The target is a bacterial isoprenyl transferase, an enzyme that builds isoprenoid chains.

Target sequence: MTQELILRAPETFITDSPAALDTARPPLPTHLAVILDGNRRWADRLGLPAADGYRAGGRNVHALLSWCEETGIPFVTLWPLSTENLQRDAGELRDLLAVIGDVFDELAACGRWRLHVIGDLTQLPPATAERIRAAQQRTAHARGLDVNIAVAYSGRLDLLHAVRSLIAEHVAAGTVEQLLAQLSPELIASRLYTAGQPEPDLVIRTSGEQRLSNFMLWQTAFSEFYFTPTCWPDFGRDDFEQAIDAYGKRARRFGK

The starting design, a 63-residue minibinder with two helices: MRRERTLRERYLEAMKEAYAAYRELIGSDTPEGREAKRRRQEALRAYKEVLALERLLRRLLGR

Computed backbone of the complex, before any changes:
Amino acid sequence: MTQELILRAPETFITDSPAALDTARPPLPTHLAVILDGNRRWADRLGLPAADGYRAGGRNVHALLSWCEETGIPFVTLWPLSTENLQRDAGELRDLLAVIGDVFDELAACGRWRLHVIGDLTQLPPATAERIRAAQQRTAHARGLDVNIAVAYSGRLDLLHAVRSLIAEHVAAGTVEQLLAQLSPELIASRLYTAGQPEPDLVIRTSGEQRLSNFMLWQTAFSEFYFTPTCWPDFGRDDFEQAIDAYGKRARRFGK
Amino acid sequence: MRRERTLRERYLEAMKEAYAAYRELIGSDTPEGREAKRRRQEALRAYKEVLALERLLRRLLGR
Repeated sequence: MTQELILRAPETFITDSPAALDTARPPLPTHLAVILDGNRRWADRLGLPAADGYRAGGRNVHALLSWCEETGIPFVTLWPLSTENLQRDAGELRDLLAVIGDVFDELAACGRWRLHVIGDLTQLPPATAERIRAAQQRTAHARGLDVNIAVAYSGRLDLLHAVRSLIAEHVAAGTVEQLLAQLSPELIASRLYTAGQPEPDLVIRTSGEQRLSNFMLWQTAFSEFYFTPTCWPDFGRDDFEQAIDAYGKRARRFGK
Repeated sequence: MRRERTLRERYLEAMKEAYAAYRELIGSDTPEGREAKRRRQEALRAYKEVLALERLLRRLLGR
């Protein structure tokens, strides 16, 4: 690996305070997850249809990812659609799915970030699933952030899928006794939708609810949680900076 | 269209490659799996160090 960054520190690299150099290193999350809540509430408060809230929330996704890139957070997970949301009114669900598809298309056209869909796409209309898969495929070689977008996702189903996958593989191979001997948290994690990525360090949930609601249950066992009353369409740069600052203070206190 | 990558961007890519290599070996208790796990951790540490240095230099240089 050839380093090409030219260090441009002045000849007096040591500042007037060596202690300032030591304290200038707050930890940053490696993997940020965001539960994108409050689109409907935002629209309702403004007297607008829910679809307007979905569109406003969709437009805010690119900004968040740009802030993550500027900050240096290399993995991001966004949760716009749970399996429970699939029970919404058909017209409202259609509008939400259209926005999600548009976001995938726009992020893929941007080309900066590698998109990963996580969730059960078989529960979506085939045309929507194809838009999403195509966007993922188009971005497979992007060199920026890795971005998971959780669609038709729930943490319990992710875990169930992982366990079934392990069992099916070992039954087919005749190695179930080996599976029992080798079962570990890492082996289960190897079959989750997020296999191979670092676990989320920080989970942000917008719109005031202070719970996971079946989000990434296994992966967030050791995450810091940041809850804000701000609805997702209103979540701005200052809100992002506050969440990152809060994470840094908590992570520093526990030393690891 | 690709511009020349900064040092941070090069370390980011290397870290993600190490994670991808580890993904292929997750759950393996082989020397290769353990080495991939070590390389992943080292690449992440290196990325974080470059990121921290970049932030420090920006602050000192007024950027």

The site consists largely of target loops, including R25–T30, R143–L145 and A195–P198, together with P74 and the strand residues F75 and D146. Every structure and effect on binding here is computed, not measured. Each candidate mutates the template, the best binder so far. Residues are the binder's unless identified as the target's.

## Candidate 1: Y19H

Y19, in helix 1, rests against target Q197 and P198. Which way does Y19H move affinity?

Downward, in the prediction. The binder cannot be placed reliably, so no new contacts explain the loss, though histidine may cover this loop less well than the larger tyrosine.

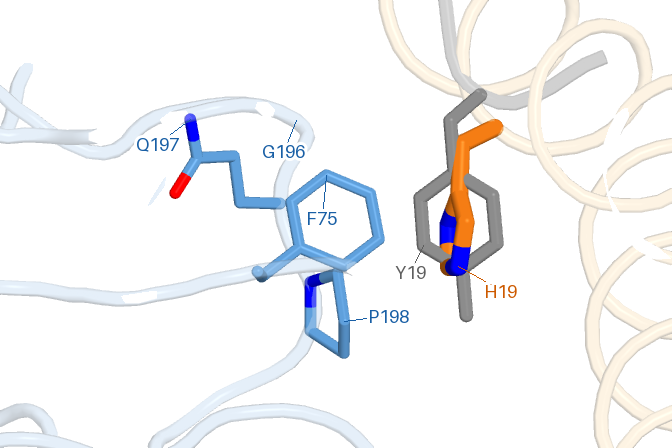
Y19H near target F75 and G196–P198, with the old side chain gray, the new one orange and target residues blue. Each close-up shows one of several predicted models, with close polar atoms joined by dashes; the text goes by what most predictions agree on, which may be fewer bonds.

## Candidate 2: R40W

R40, in helix 2, has no lasting target contact. Does R40W help, hurt or do neither?

It helps predicted binding and enters the template. W40 lies against target F75 and P198 and hydrogen-bonds to the target G196 backbone. The binder shifts and gives up some helix 1 contacts, but covering this nonpolar patch probably outweighs them.

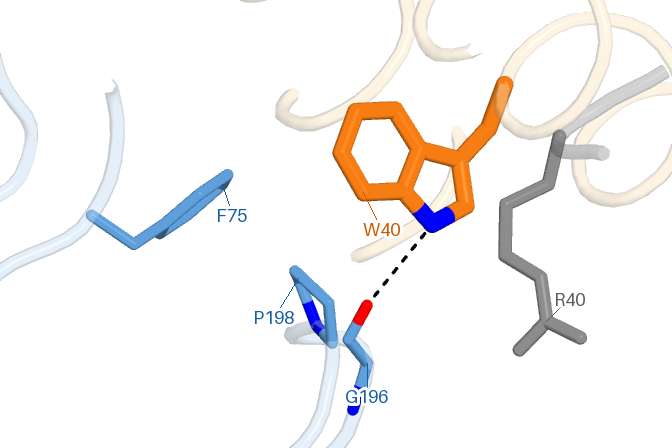
R40W with target F75, G196 and P198.

## Candidate 3: R39T

Neighboring R39 also lacks a steady partner. Is the binder worse after R39T?

No, it is expected to bind about the same, and the template stays. T39 finds no partner either, which may explain the tolerance.

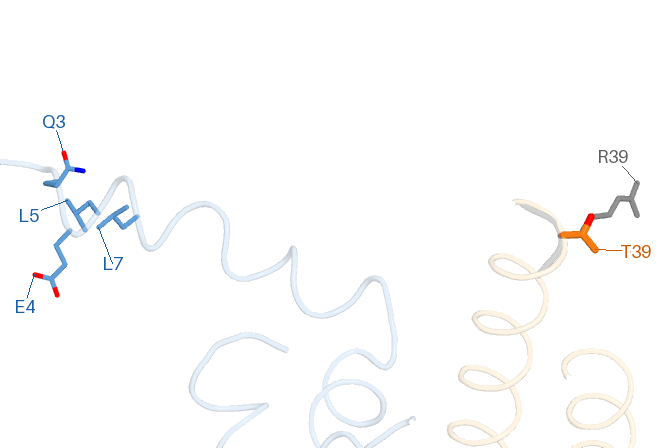
R39T with target Q3, E4, L5 and L7.

## Candidate 4: R39A and L51R

In helix 2, R39 is free while L51 touches target L28 and G72. What do R39A and L51R do to affinity?

Modelled affinity holds steady, and neither is kept. A39 stays free. R51 preserves leucine's contacts and adds hydrogen bonds to the target backbone at L28, P29 and G72, which perhaps only repay the cost of removing water from its charge.

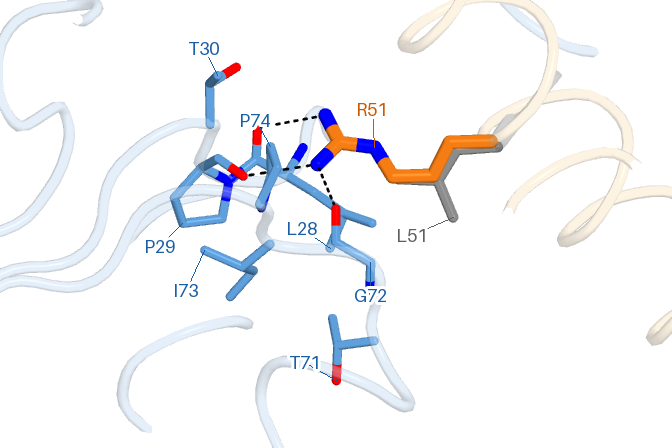
L51R among target L28–T30 and T71–P74.

## Candidate 5: L12Y and K37Y

L12 in helix 1 meets target G144, while K37 in helix 2 now has no stable contact. Does L12Y with K37Y outperform the template?

No, it is predicted to underperform. Y12 adds contact with target P74 and hydrogen bonds to the target G144 and L145 backbone, while Y37 engages nothing. The binder shifts, however, and E13 and I26 lose packing against target R143 and S190, respectively, possibly costing more than Y12 supplies.

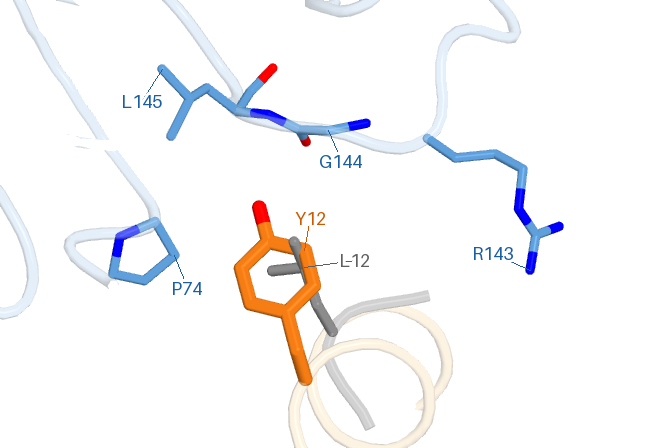
L12Y with target P74 and R143–L145.

## Candidate 6: R5K and L56E

Loop residue R5 sits near the similarly positive target R143, and L56 in helix 2 grazes target L21. Are R5K and L56E worth making?

Probably, yes: a gain is predicted, and both join the template. K5 remains near target R143 and E56 has no steady partner, so the contacts neither explain the gain nor single out a mutation.

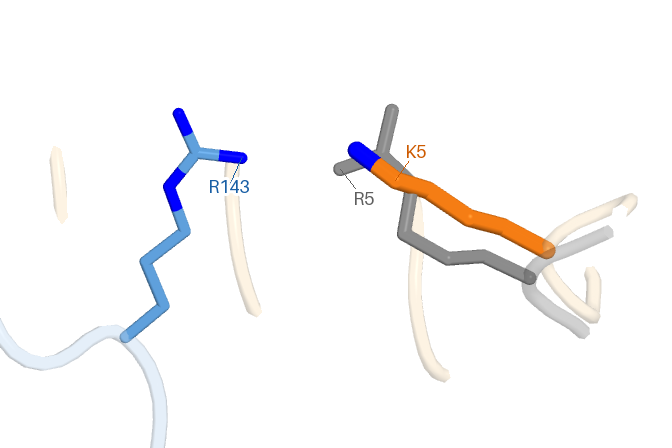
R5K beside target R143.

## Candidate 7: A52V and R59K

In helix 2, A52 makes no consistent contact and R59 brushes target A24. In which direction do A52V and R59K shift affinity?

Computed affinity drops, so the template stands. V52 reaches target F254, while K59 holds nothing. Losing arginine's light touch or adding valine's bulk could be responsible.

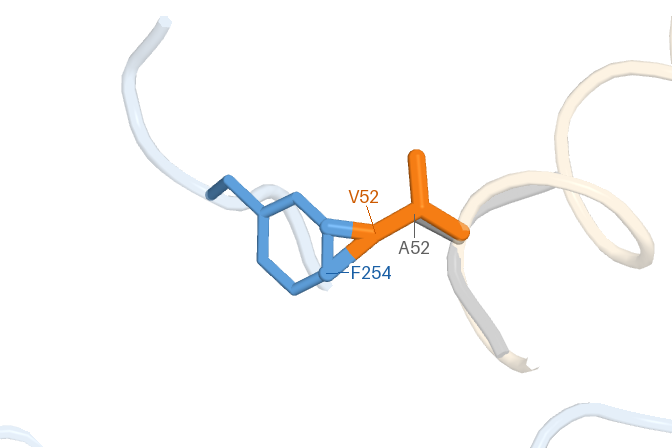
A52V near target F254, with the old binder laid onto the new pose.

## Candidate 8: R23N and G27E

R23 in helix 1 hydrogen-bonds to target H116, and G27 in the following loop skims target R191. Are R23N and G27E helpful, harmful or neutral?

Neutral, by prediction, and neither is retained. N23 loses the hydrogen bond and only grazes target A195. E27 leans on target R191 but nears the negative target E169, while E17 gains a salt bridge to target R143. Gains and losses may cancel.

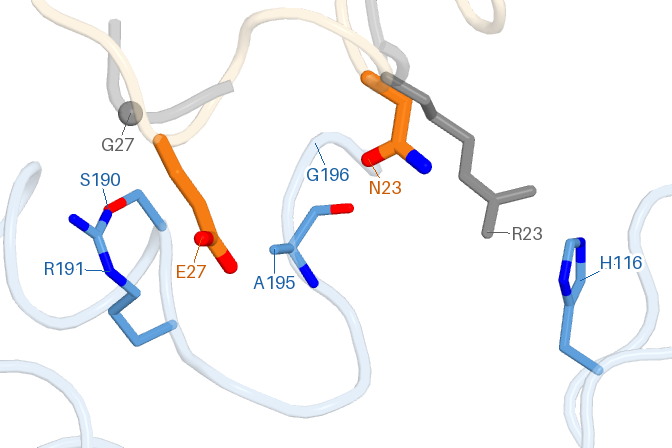
R23N and G27E with target H116, S190, R191, A195 and G196.

## Candidate 9: W40I

W40 covers target F75 and P198 and bonds to the target G196 backbone. Does W40I make a poorer binder?

Yes, predicted binding is far worse, with no dependable placement, so W40 stays. Hydrophobicity alone seems insufficient: isoleucine lacks tryptophan's reach, flat ring and hydrogen-bond donor.

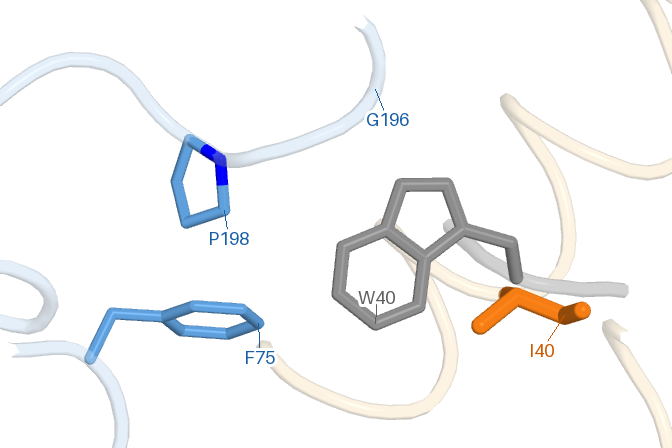
W40I laid onto the earlier pose, with target F75, G196 and P198.

## Candidate 10: L12Y and K16L

L12 lightly touches target P74, R143 and G144. One helical turn along, K16 hydrogen-bonds to the target P74 backbone and forms a salt bridge with target D146. How do L12Y and K16L affect affinity?

They lower it sharply in the model, leaving no trustworthy pose. Leucine cannot make lysine's polar interactions, a plausible cause, although L12Y also appears in an earlier losing pair.

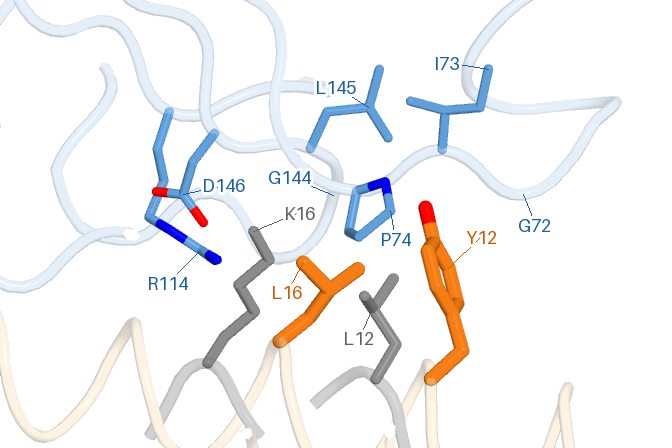
L12Y and K16L with target G72–P74, R114 and G144–D146.

## Candidate 11: R55E

R55 in helix 2 hydrogen-bonds to the target P26 backbone and lies along target L28. Can R55E beat the template?

No, it is expected to bind less well. E55 instead touches target P27 and R252 as the binder shifts. Glutamate's side chain cannot donate a hydrogen bond to a backbone carbonyl, which likely loosens the hold on this loop.

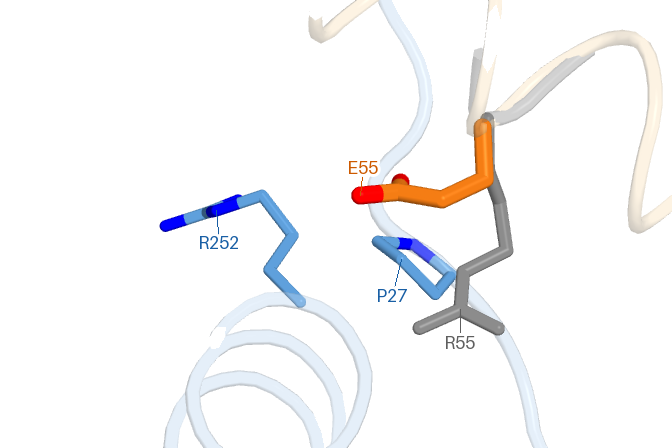
R55E with target P27 and R252, the old binder laid onto the new pose.

## Candidate 12: Y19Q

Y19 now nestles among target F75, D146, G196 and Q197, hydrogen-bonding to the last. Is Y19Q worthwhile?

Probably not; binding is predicted to fall steeply. The binder adopts a different pose, with Q19 touching target L28 and hydrogen-bonding to target P29, T30 and G72. Together with Y19H, this suggests that hydrogen bonding cannot replace tyrosine's large ring.

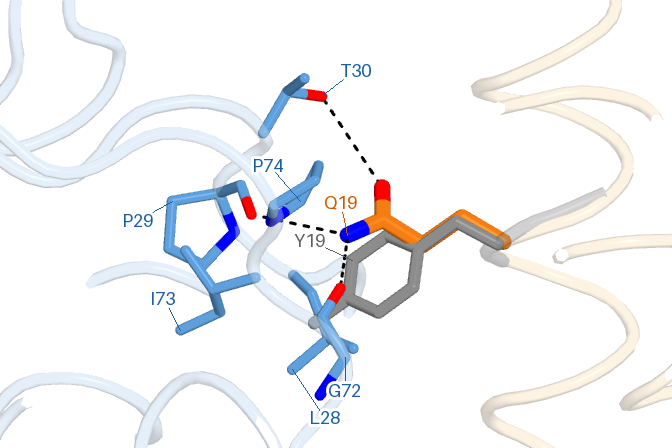
Y19Q with target L28–T30 and G72–P74, the old binder laid onto the new pose.

## Candidate 13: Y22L and I26E

Y22 in helix 1 contacts target G196, and loop residue I26 sits against target S190 and A195. Where does affinity go with Y22L and I26E?

Far downward, by prediction, and the binder's position becomes uncertain. Losing a ring, putting a charge at a packing position, or both could weaken this end of the interface.

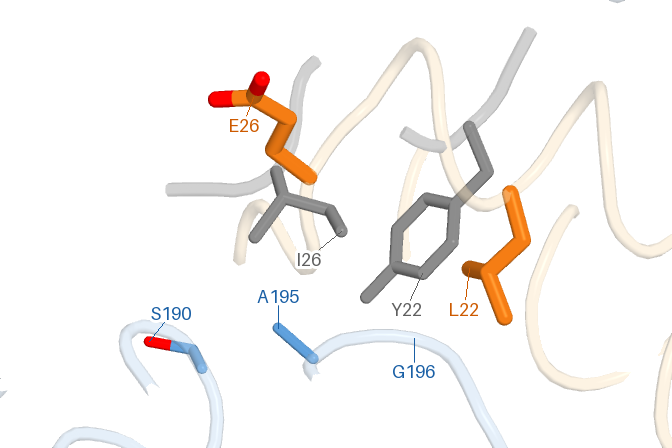
Y22L and I26E with target S190, A195 and G196.

## Candidate 14: E17D and R58A

Neither E17 in helix 1 nor R58 in helix 2 steadily engages the target. Do E17D and R58A help, hurt or change nothing?

They greatly help predicted binding, and both enter the template. D17 forms a salt bridge with target R143, which K16 now also touches, while A58 remains free. The bridge may contribute, but E17 makes one in candidates 8 and 11 without a net gain, and neither mutation is tested alone.

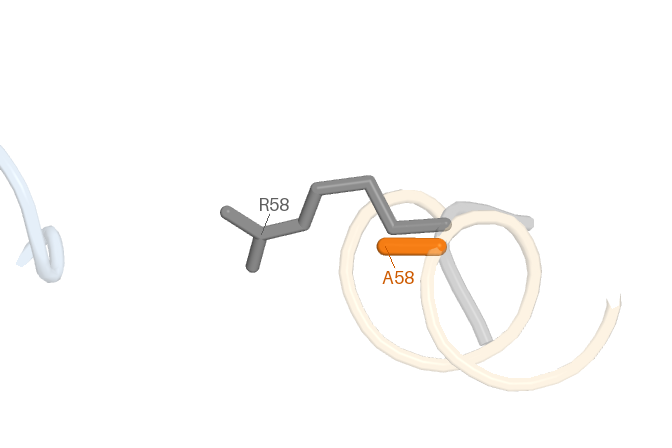
R58A, with no target residue close enough to draw.

## Candidate 15: K16W and R59W

K16 contacts target P74, R114 and R143 and pairs with target D146, while R59 rests on target A24 and R25. Is binding weaker after K16W and R59W?

Yes, much weaker in the model, with no reliable pose. Tryptophan at 16 would forfeit the salt bridge and might crowd the site, though R59W could share the blame.

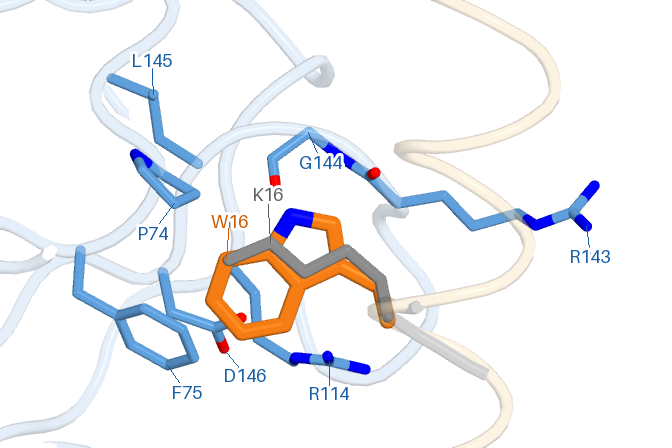
K16W laid onto the earlier pose, with target P74, F75, R114 and R143–D146.

## Candidate 16: E13D and A52G

E13 in helix 1 lies against target R143 and forms a salt bridge with it, while A52 is unengaged. What happens to affinity with E13D and A52G?

It is predicted to fall, and neither is kept. D13 retains the bridge and adds a backbone hydrogen bond but loses the packing, and G52 just reaches target R25. K16 also loses contacts with target P74, R114 and R143. The shorter acid or glycine's tendency to loosen helices may be responsible.

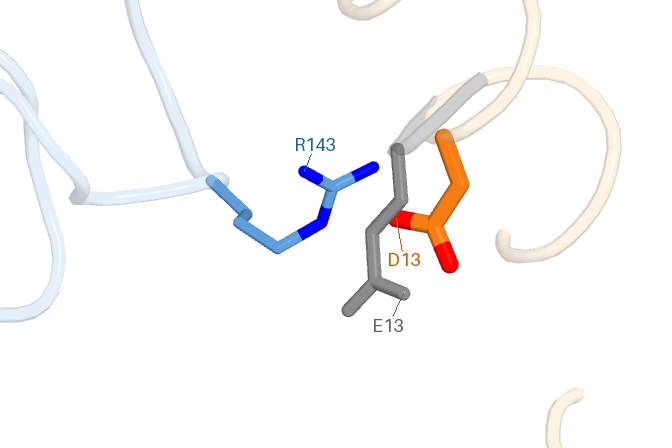
E13D beside target R143.

## What the target wants

The best design is candidate 14, predicted to bind far better than the start. It carries R5K, E17D, R40W, L56E and R58A.

Its sequence: MRREKTLRERYLEAMKDAYAAYRELIGSDTPEGREAKRRWQEALRAYKEVLALERELARLLGR

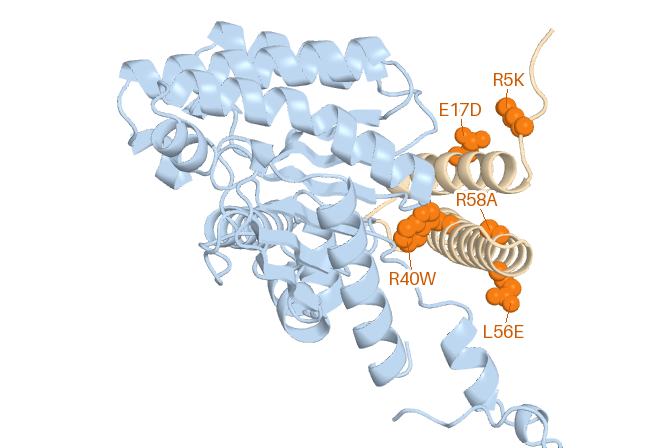
The final complex, with the target pale blue, the binder pale orange and side chains that differ from the start as orange spheres.

The predictions favor large aromatics, Y19 and W40, against target F75 and the G196–P198 loop, and arginine at 55 to bond with the target backbone. Single mutations support these choices. Paired mutations suggest, less directly, keeping K16 opposite target D146, the acids E13 and D17 around target R143, and Y22 and I26 for packing. M15, L44, Y47 and L51 supply further nonpolar contact in the model.

The predictions argue against smaller side chains at 19 or 40, an acid at 55 and probably a hydrophobic residue at 16, whereas position 39 tolerates change. Extra hydrogen bonds do not by themselves promise a predicted gain, especially when existing packing is lost.